Scientist: The target is 8-oxo-dGTP diphosphatase from Micrococcales: MTVVAALLVDDLVRPTRLLAARRSAPPELAGCWEFPGGKVEPGEDLVQALRRELREELGTELTLGDRLPAPHEEGWPLTGAWRMHLWWAVPQHRPEPLEDHDALRWLAPEDLHSVPWLRTNVAIVTAVAQRMLAG

The starting binder is: SERERRKRAAIALLREAKRAFKRYKKSGDREGMARAYGVMFALLVYMILTGDYDDFYDTMVEN

A model of the two together, with the target as the first chain:
Amino acid sequence: MTVVAALLVDDLVRPTRLLAARRSAPPELAGCWEFPGGKVEPGEDLVQALRRELREELGTELTLGDRLPAPHEEGWPLTGAWRMHLWWAVPQHRPEPLEDHDALRWLAPEDLHSVPWLRTNVAIVTAVAQRMLAG
Amino acid sequence: SERERRKRAAIALLREAKRAFKRYKKSGDREGMARAYGVMFALLVYMILTGDYDDFYDTMVEN
């Protein structure tokens, strides 16, 4: 059970801003913020799924960077058996909230915890903020 | 139990790191902010591995 998501930044070498996306659905998750992405579909590899989701949700192609290391080989834990894999990326076009999101916000690493992230994403946000501040 | 004592200590350290981060952010101290997040990240890794992520999350979302 695999979810892929993008750590969308302004620059792959020295990122100073990260894009957070506010969910518009389902009702129990609306208003929470997340990394844009989605479930891998049959016949897709992880990068194929990532590129498809970002085109659908935000209308952008991606310049991909490295994958964010997870504490387990299977990825970052989500609910149940779901696991998330994330890649650093720069959007090639200005992202627009086309599907599943109603707001986008570019945040400095010191402000990442200023929005209400999905519960399962808080661990990832902590790791991301640490890496951006250390760099 | 020893496990519970270790968990309480981790939560206490996490709270200290959050307070330090808030102070460093207010003063604009990027190196201090990075150090505070270093502590939070280390505790995250520890608490994931001990099966205590719920306590990590609860602490992170506190006022």

No binder here has been made or tested; all structures and binding effects are predictions.

What do the binder changes Y24A, Y37M and M40I do together? Y24 has no lasting contact, M40 grazes the target's T126, and Y37 hydrogen-bonds to its H113 while lying against T126, A129, Q130 and L133.

Colleague: They impair predicted binding, so the start remains our baseline. No reliable pose emerges, and no single change can be blamed.

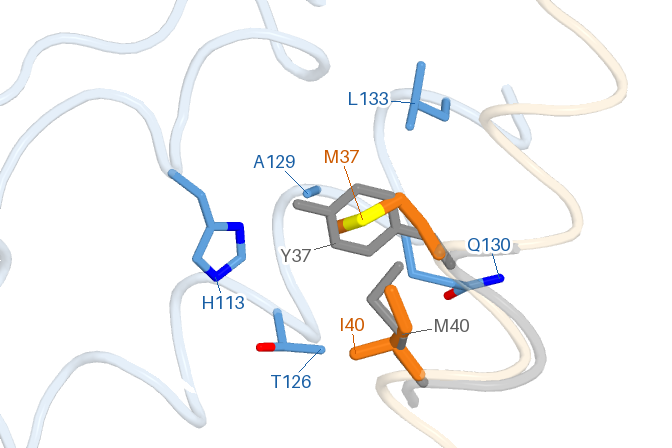
Y37M and M40I overlaid on the earlier pose near H113, T126 and L133, with old side chains gray, new ones orange and target residues blue. These views use one predicted model apiece and draw its polar contacts as dashes; some don't hold up in repeat predictions, and the text doesn't count them.

Scientist: Is A9L worth keeping? A9, in the binder's first helix, makes no lasting target contact.

Colleague: Not especially; predicted binding barely changes. The leucine stays clear of the target too.

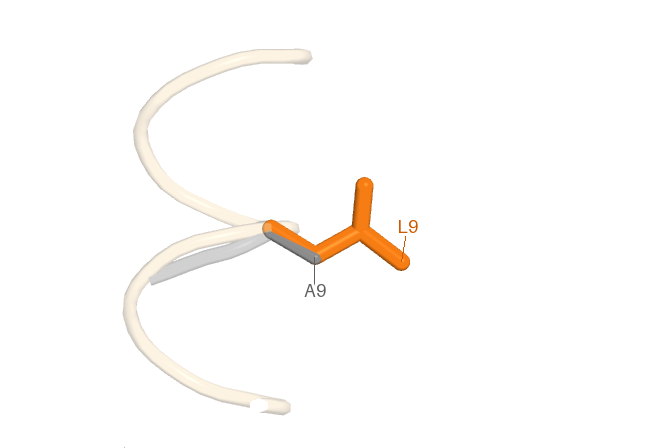
A9L, with no target residue near enough to draw.

Scientist: Does binding rise with Y57R? Y57, in the third helix, rests against the target's R119 and V122.

Colleague: Yes, predicted binding rises sharply, making this the baseline. Arginine keeps those contacts and hydrogen-bonds to the target's P77 backbone, which may outweigh the like charge of R119. The binder's L44 and Y53 also reach W76 and P77, while its R30 trades M132 and L133 for a salt bridge with E110.

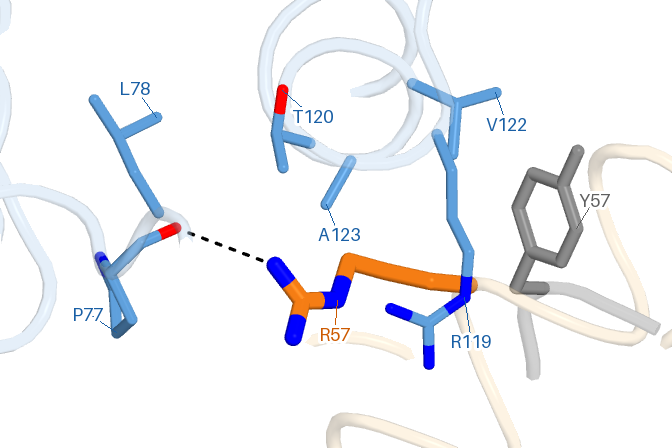
Y57R beside target P77, R119 and V122.

Scientist: Does a design with M33Y, F56Y and V61W retain less affinity? M33 touches the target's E110, F56 its A123 and T126, and V61 its R119 and V122.

Colleague: Yes, far less is predicted, with no dependable pose. Enlarging all three side chains may crowd the interface.

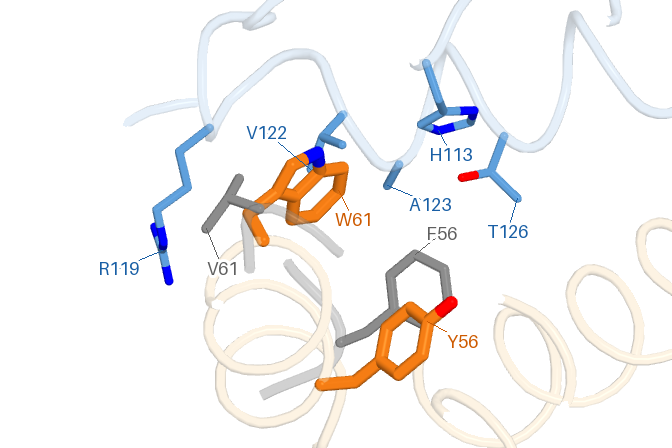
V61W and F56Y overlaid on the earlier pose near target R119, V122 and T126.

Scientist: Would R30N, F41M, I48V and R57M outcompete the baseline? R30 pairs with the target's E110, F41 covers its A127 and Q130, I48 meets P71, and R57 bonds to P77.

Colleague: No, that design is expected to lose badly, and its placement is uncertain. Neither arginine's replacement can make the same interaction, which may contribute.

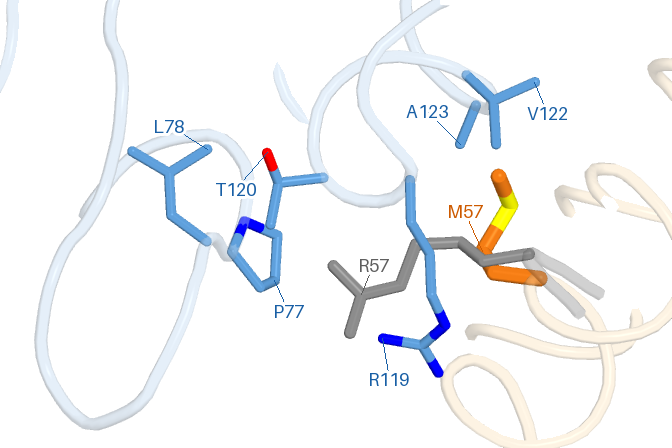
R57M overlaid on the earlier pose near target P77, R119 and V122.

Scientist: What does L44M do alone? L44, in the second helix, sits against the target's W76 and A123.

Colleague: It greatly weakens predicted binding. Methionine touches the same residues, but the binder's R57 loses its bond to P77 and its M60 leaves H113. The cost may lie in those indirect shifts.

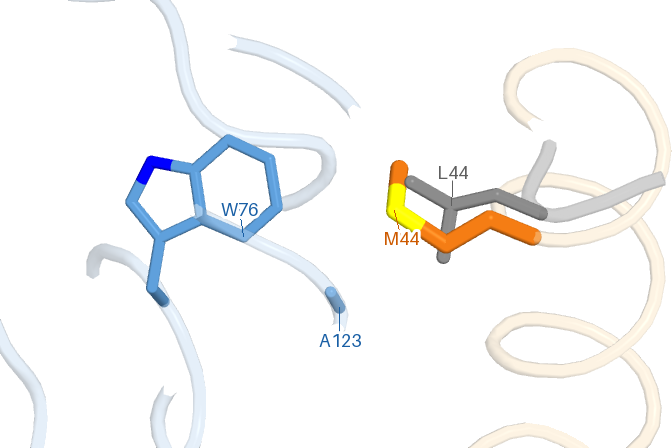
L44M beside target W76 and A123.

Scientist: Are K25Y, M33K, A34V and M60F worth adopting? K25 bonds to the target's E110 backbone and pairs with D111. M33 touches E110, A34 grazes L133, and M60 lies on H113 and V122.

Colleague: No, predicted binding drops steeply and the binder sits differently. Y25 meets the target's P109, E110 and L133, K33 meets L133, V34 has no stable partner, and F60 moves to P116. Losing lysine's charge pairing may help dislodge it.

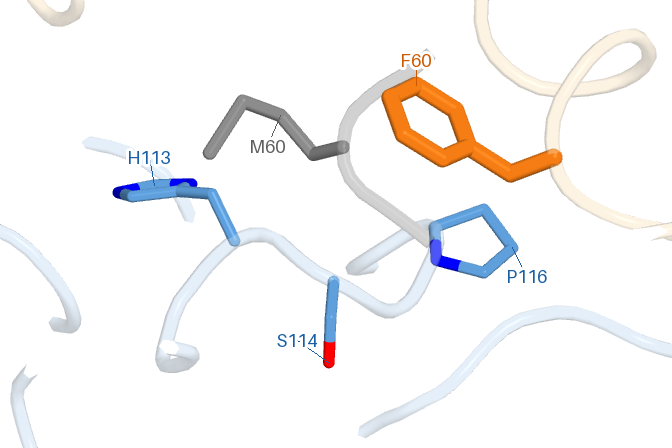
M60F near target H113, S114 and P116, with the old binder overlaid on the new pose.

Scientist: Does binding rise with K25R, I48R and Y53F? K25 holds the target's E110 and D111, I48 touches its P71, and Y53 its P77 and A123.

Colleague: No, it is predicted to fall a long way, with no trustworthy pose. A charge beside nonpolar P71 is one possible cause.

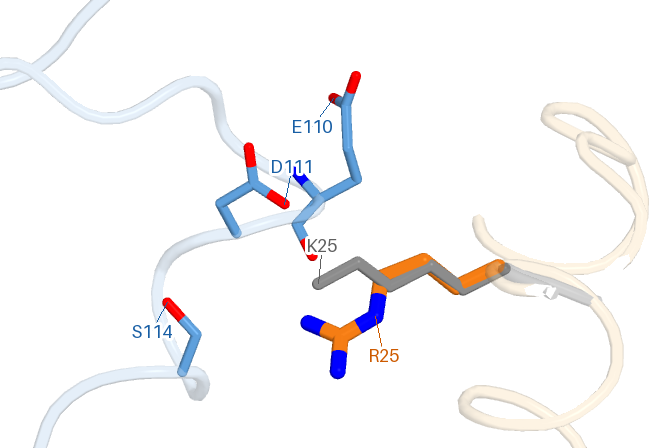
K25R overlaid on the earlier pose near target E110 and D111.

Scientist: Do R8E, A34V, L49E and R57Y leave less affinity? R8 and L49 lack lasting contacts, A34 skims the target's L133, and R57 bonds to its P77.

Colleague: Yes, much less in the model. Neither glutamate finds a partner, and V34 reaches the target's L133 and A134. Y57 keeps R119 and V122, but the P77 bond and the binder's R30 salt bridge disappear, plausibly undoing the earlier gain.

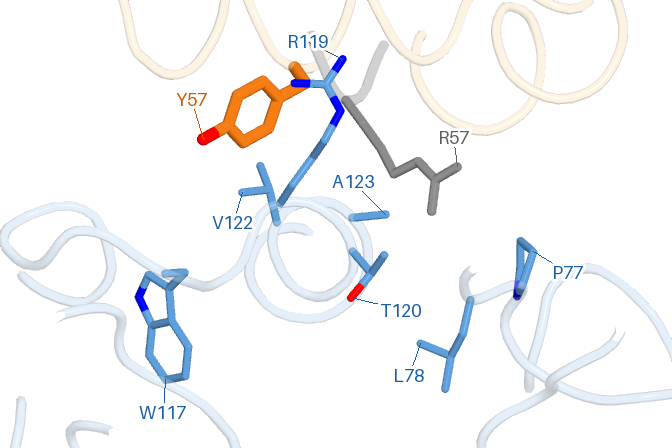
R57Y near target P77, R119 and V122.

Scientist: Would Y37M, G38S and F41Y outcompete the baseline? Y37 bonds to the target's H113 and covers A129, Q130 and L133. G38 brushes Q130, and F41 lies on A127 and Q130.

Colleague: Yes, they are predicted to, and all three carry forward. M37 gives up the hydrogen bond but keeps the packing and adds the target's T126, while S38 and Y41 keep their predecessors' contacts. Flexible methionine may fit this surface well, though the credit cannot be divided.

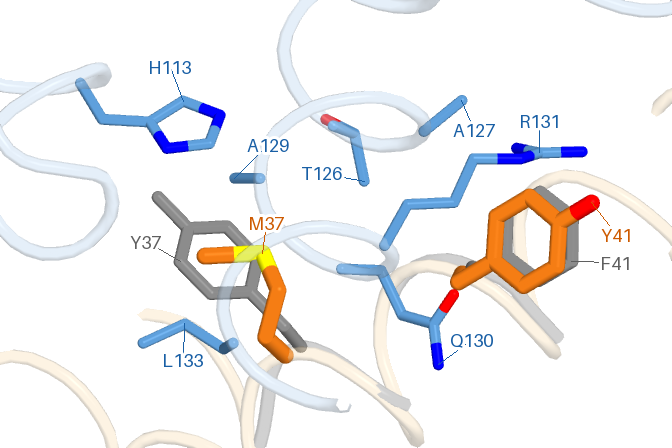
Y37M and F41Y beside target H113, T126, A127, Q130 and L133.

Scientist: What about R30Y, F56V, R57H and D58E? R30 and D58 form salt bridges with the target's E110 and R119, F56 covers its A123 and T126, and R57 bonds to P77.

Colleague: They severely impair predicted binding, leaving no convincing pose. Removing both arginines while shrinking a hydrophobic contact may cost too much.

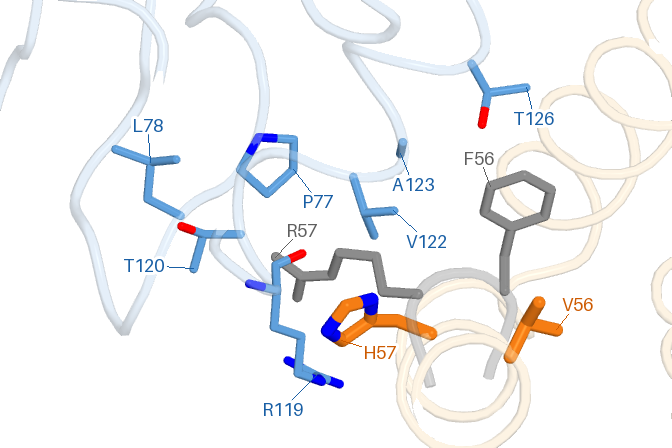
R57H and F56V overlaid on the earlier pose near target P77, R119 and T126.

Scientist: Would you keep A34P, Y53R and F56I? A34 grazes the target's L133, Y53 touches its P77 and A123, and F56 its A123 and T126.

Colleague: No, computed binding declines sharply and the pose is unresolved. Proline may disrupt the second helix, and the target's A123 loses its aromatic neighbours.

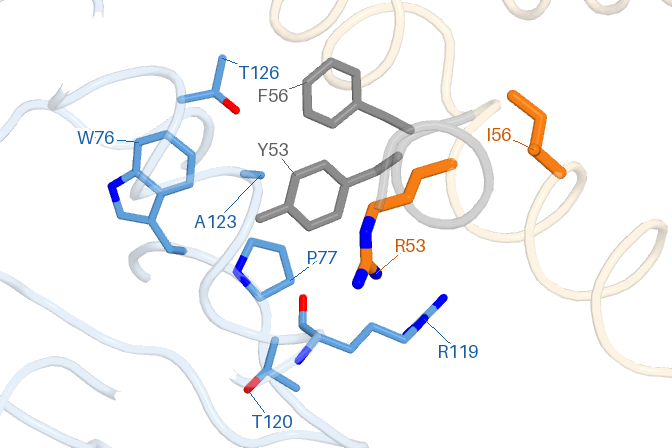
Y53R and F56I overlaid on the earlier pose near target P77, A123 and T126.

Scientist: Does binding rise with M37Y, S38G and R57Y? M37 spans the target's H113, T126, A129, Q130 and L133, S38 brushes its Q130, and R57 bonds to P77.

Colleague: No, predicted binding falls heavily. Y37 regains the H113 bond, G38 still brushes Q130, and Y57 loses P77. This is the starting binder plus F41Y, so that change alone seems insufficient to explain the gains.

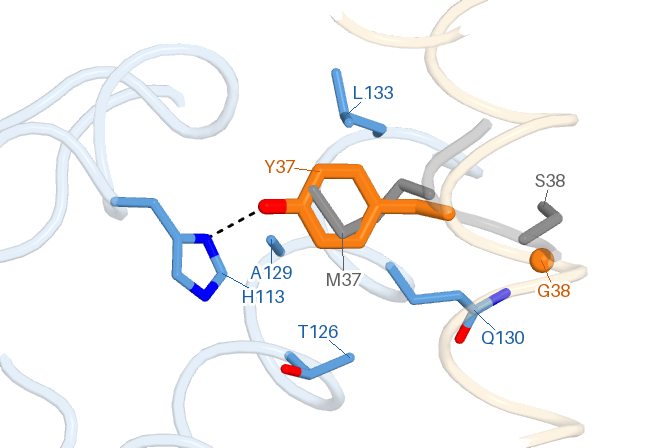
M37Y and S38G near target H113, Q130 and L133.

Scientist: Does F21H leave less affinity? F21, in the first helix, leans on the target's E110.

Colleague: Yes, far less is predicted. Histidine only skims E110 and H113, and the binder's M37 and L44 lose Q130 and W76. The larger, less polar ring probably helps seat the binder.

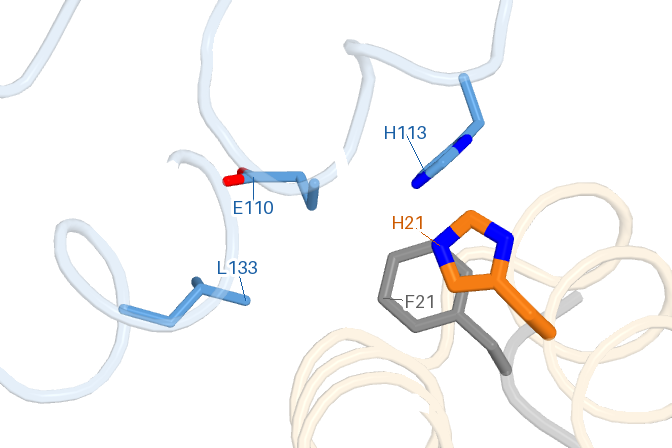
F21H near target E110, H113 and L133.

Scientist: Would L44M outcompete the current baseline? L44 still touches the target's W76 and A123.

Colleague: No, it is expected to lose by a wide margin. Methionine now meets the target's H113 and V122, and the binder's R57 again loses its P77 bond, suggesting that M44 and R57 are a poor match.

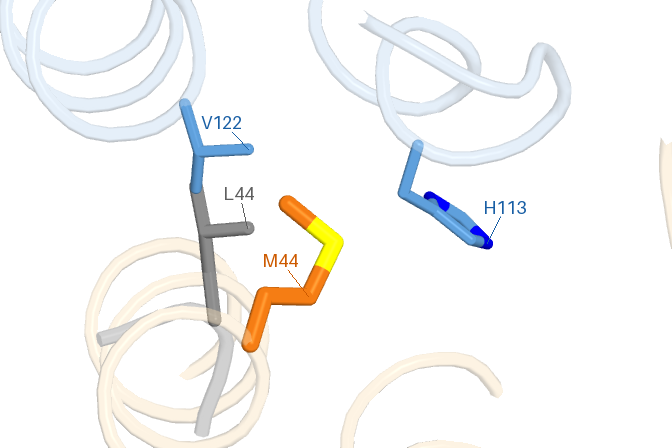
L44M near target H113 and V122, with the old binder overlaid on the new pose.

Scientist: What do L44M, D52N, R57Y and V61T do together? L44 touches the target's W76 and A123, D52 has no lasting partner, and R57 and V61 lie on R119 and V122, with R57 also bonding to P77.

Colleague: They enhance predicted binding and become the baseline. M44 touches the target's W76, A123 and A127, Y57 keeps R119 and V122, and N52 and T61 make no stable contact. The binder's M33 gains L133 and its V45 gains P71. Methionine may suit a pose that no longer relies on R57, but N52 or T61 could also matter.

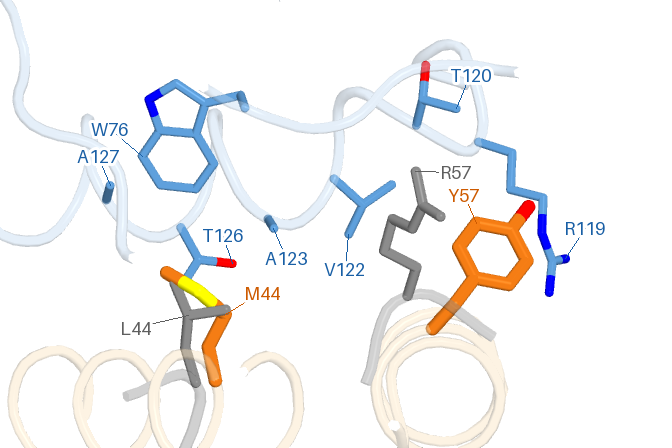
R57Y and L44M beside target W76, R119, V122, A123 and A127.

Scientist: Are F21Y, R30K, M44F and I48Q worth keeping? F21 touches the target's E110 and L133, R30 its M132 backbone and L133, M44 its W76, A123 and A127, and I48 its P71.

Colleague: No, predicted binding declines greatly. Y21 bonds to the target's E110 backbone, K30 pairs with E110, F44 adds P71 but loses A127, and Q48 only grazes P77. The new polar links may not repay the packing lost around L133.

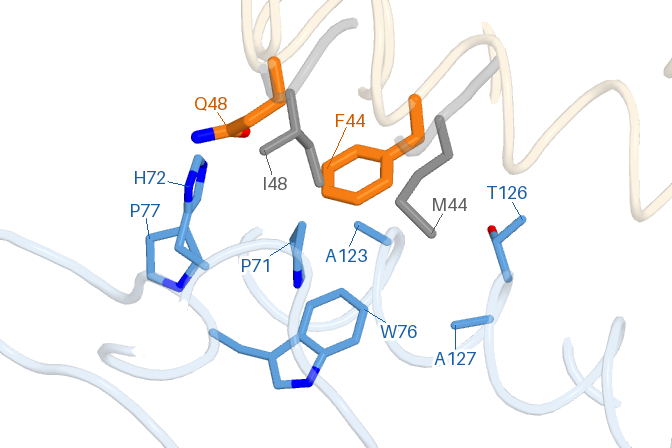
M44F and I48Q near target P71, W76, P77 and A123.

Scientist: Does binding rise with A34L, S38N and F56Y? A34 touches the target's L133, S38 now hydrogen-bonds to its Q130, and F56 covers V122 and A123.

Colleague: No, predicted binding stays about flat, so the baseline stands. L34 adds the target's A134, N38 keeps the Q130 bond, and Y56 bonds to T126. The binder's M33 and M44 lose L133 and A127, perhaps cancelling the gains.

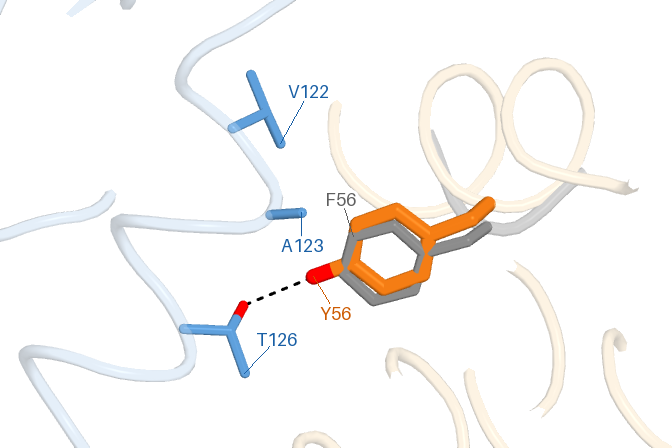
F56Y beside target V122, A123 and T126.

Scientist: Which design is best overall?

Colleague: The one carrying Y37M, G38S, F41Y, L44M, D52N and V61T, with position 57 back to tyrosine. It has a confidently modelled interface and is predicted to bind far better than the start: SERERRKRAAIALLREAKRAFKRYKKSGDREGMARAMSVMYALMVYMILTGNYDDFYDTMTEN

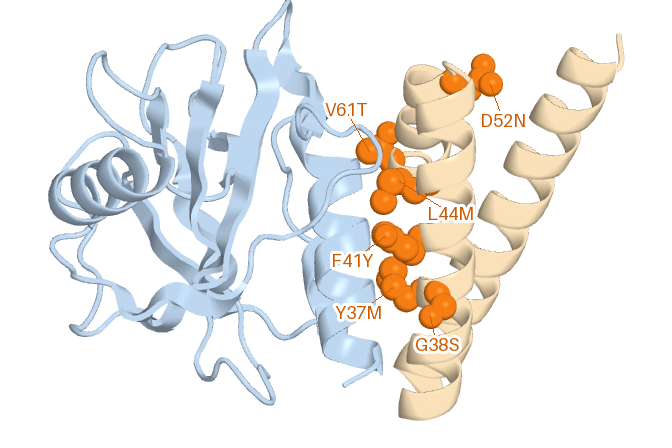
The final complex, with the target pale blue, the binder pale orange and side chains that differ from the start as orange spheres.

Scientist: What does this target want from a binder?

Colleague: The predictions favor hydrophobic and aromatic side chains along the target's helix from R119 to L133. On the binder, that means F21, M33 and A34 by L133, M37 reaching from there to H113, Y41 over A127 and Q130, and Y53, F56, Y57 and M60 around V122 and A123. Its V45, I48 and L49 cover the target's P71.

Polar links complete the interface: the binder's K25 to E110 and D111, R30 to the M132 backbone, S38 to Q130, Y41 to R131, and D54 to R119.

Binder positions 44 and 57 appear linked. The predictions favor leucine with arginine, or methionine with tyrosine alongside N52 and T61. They disfavor M44 with R57, and histidine at 21. Proline at 34, polar residues at 48 and smaller side chains at 56 also look risky, though each appears only alongside other changes.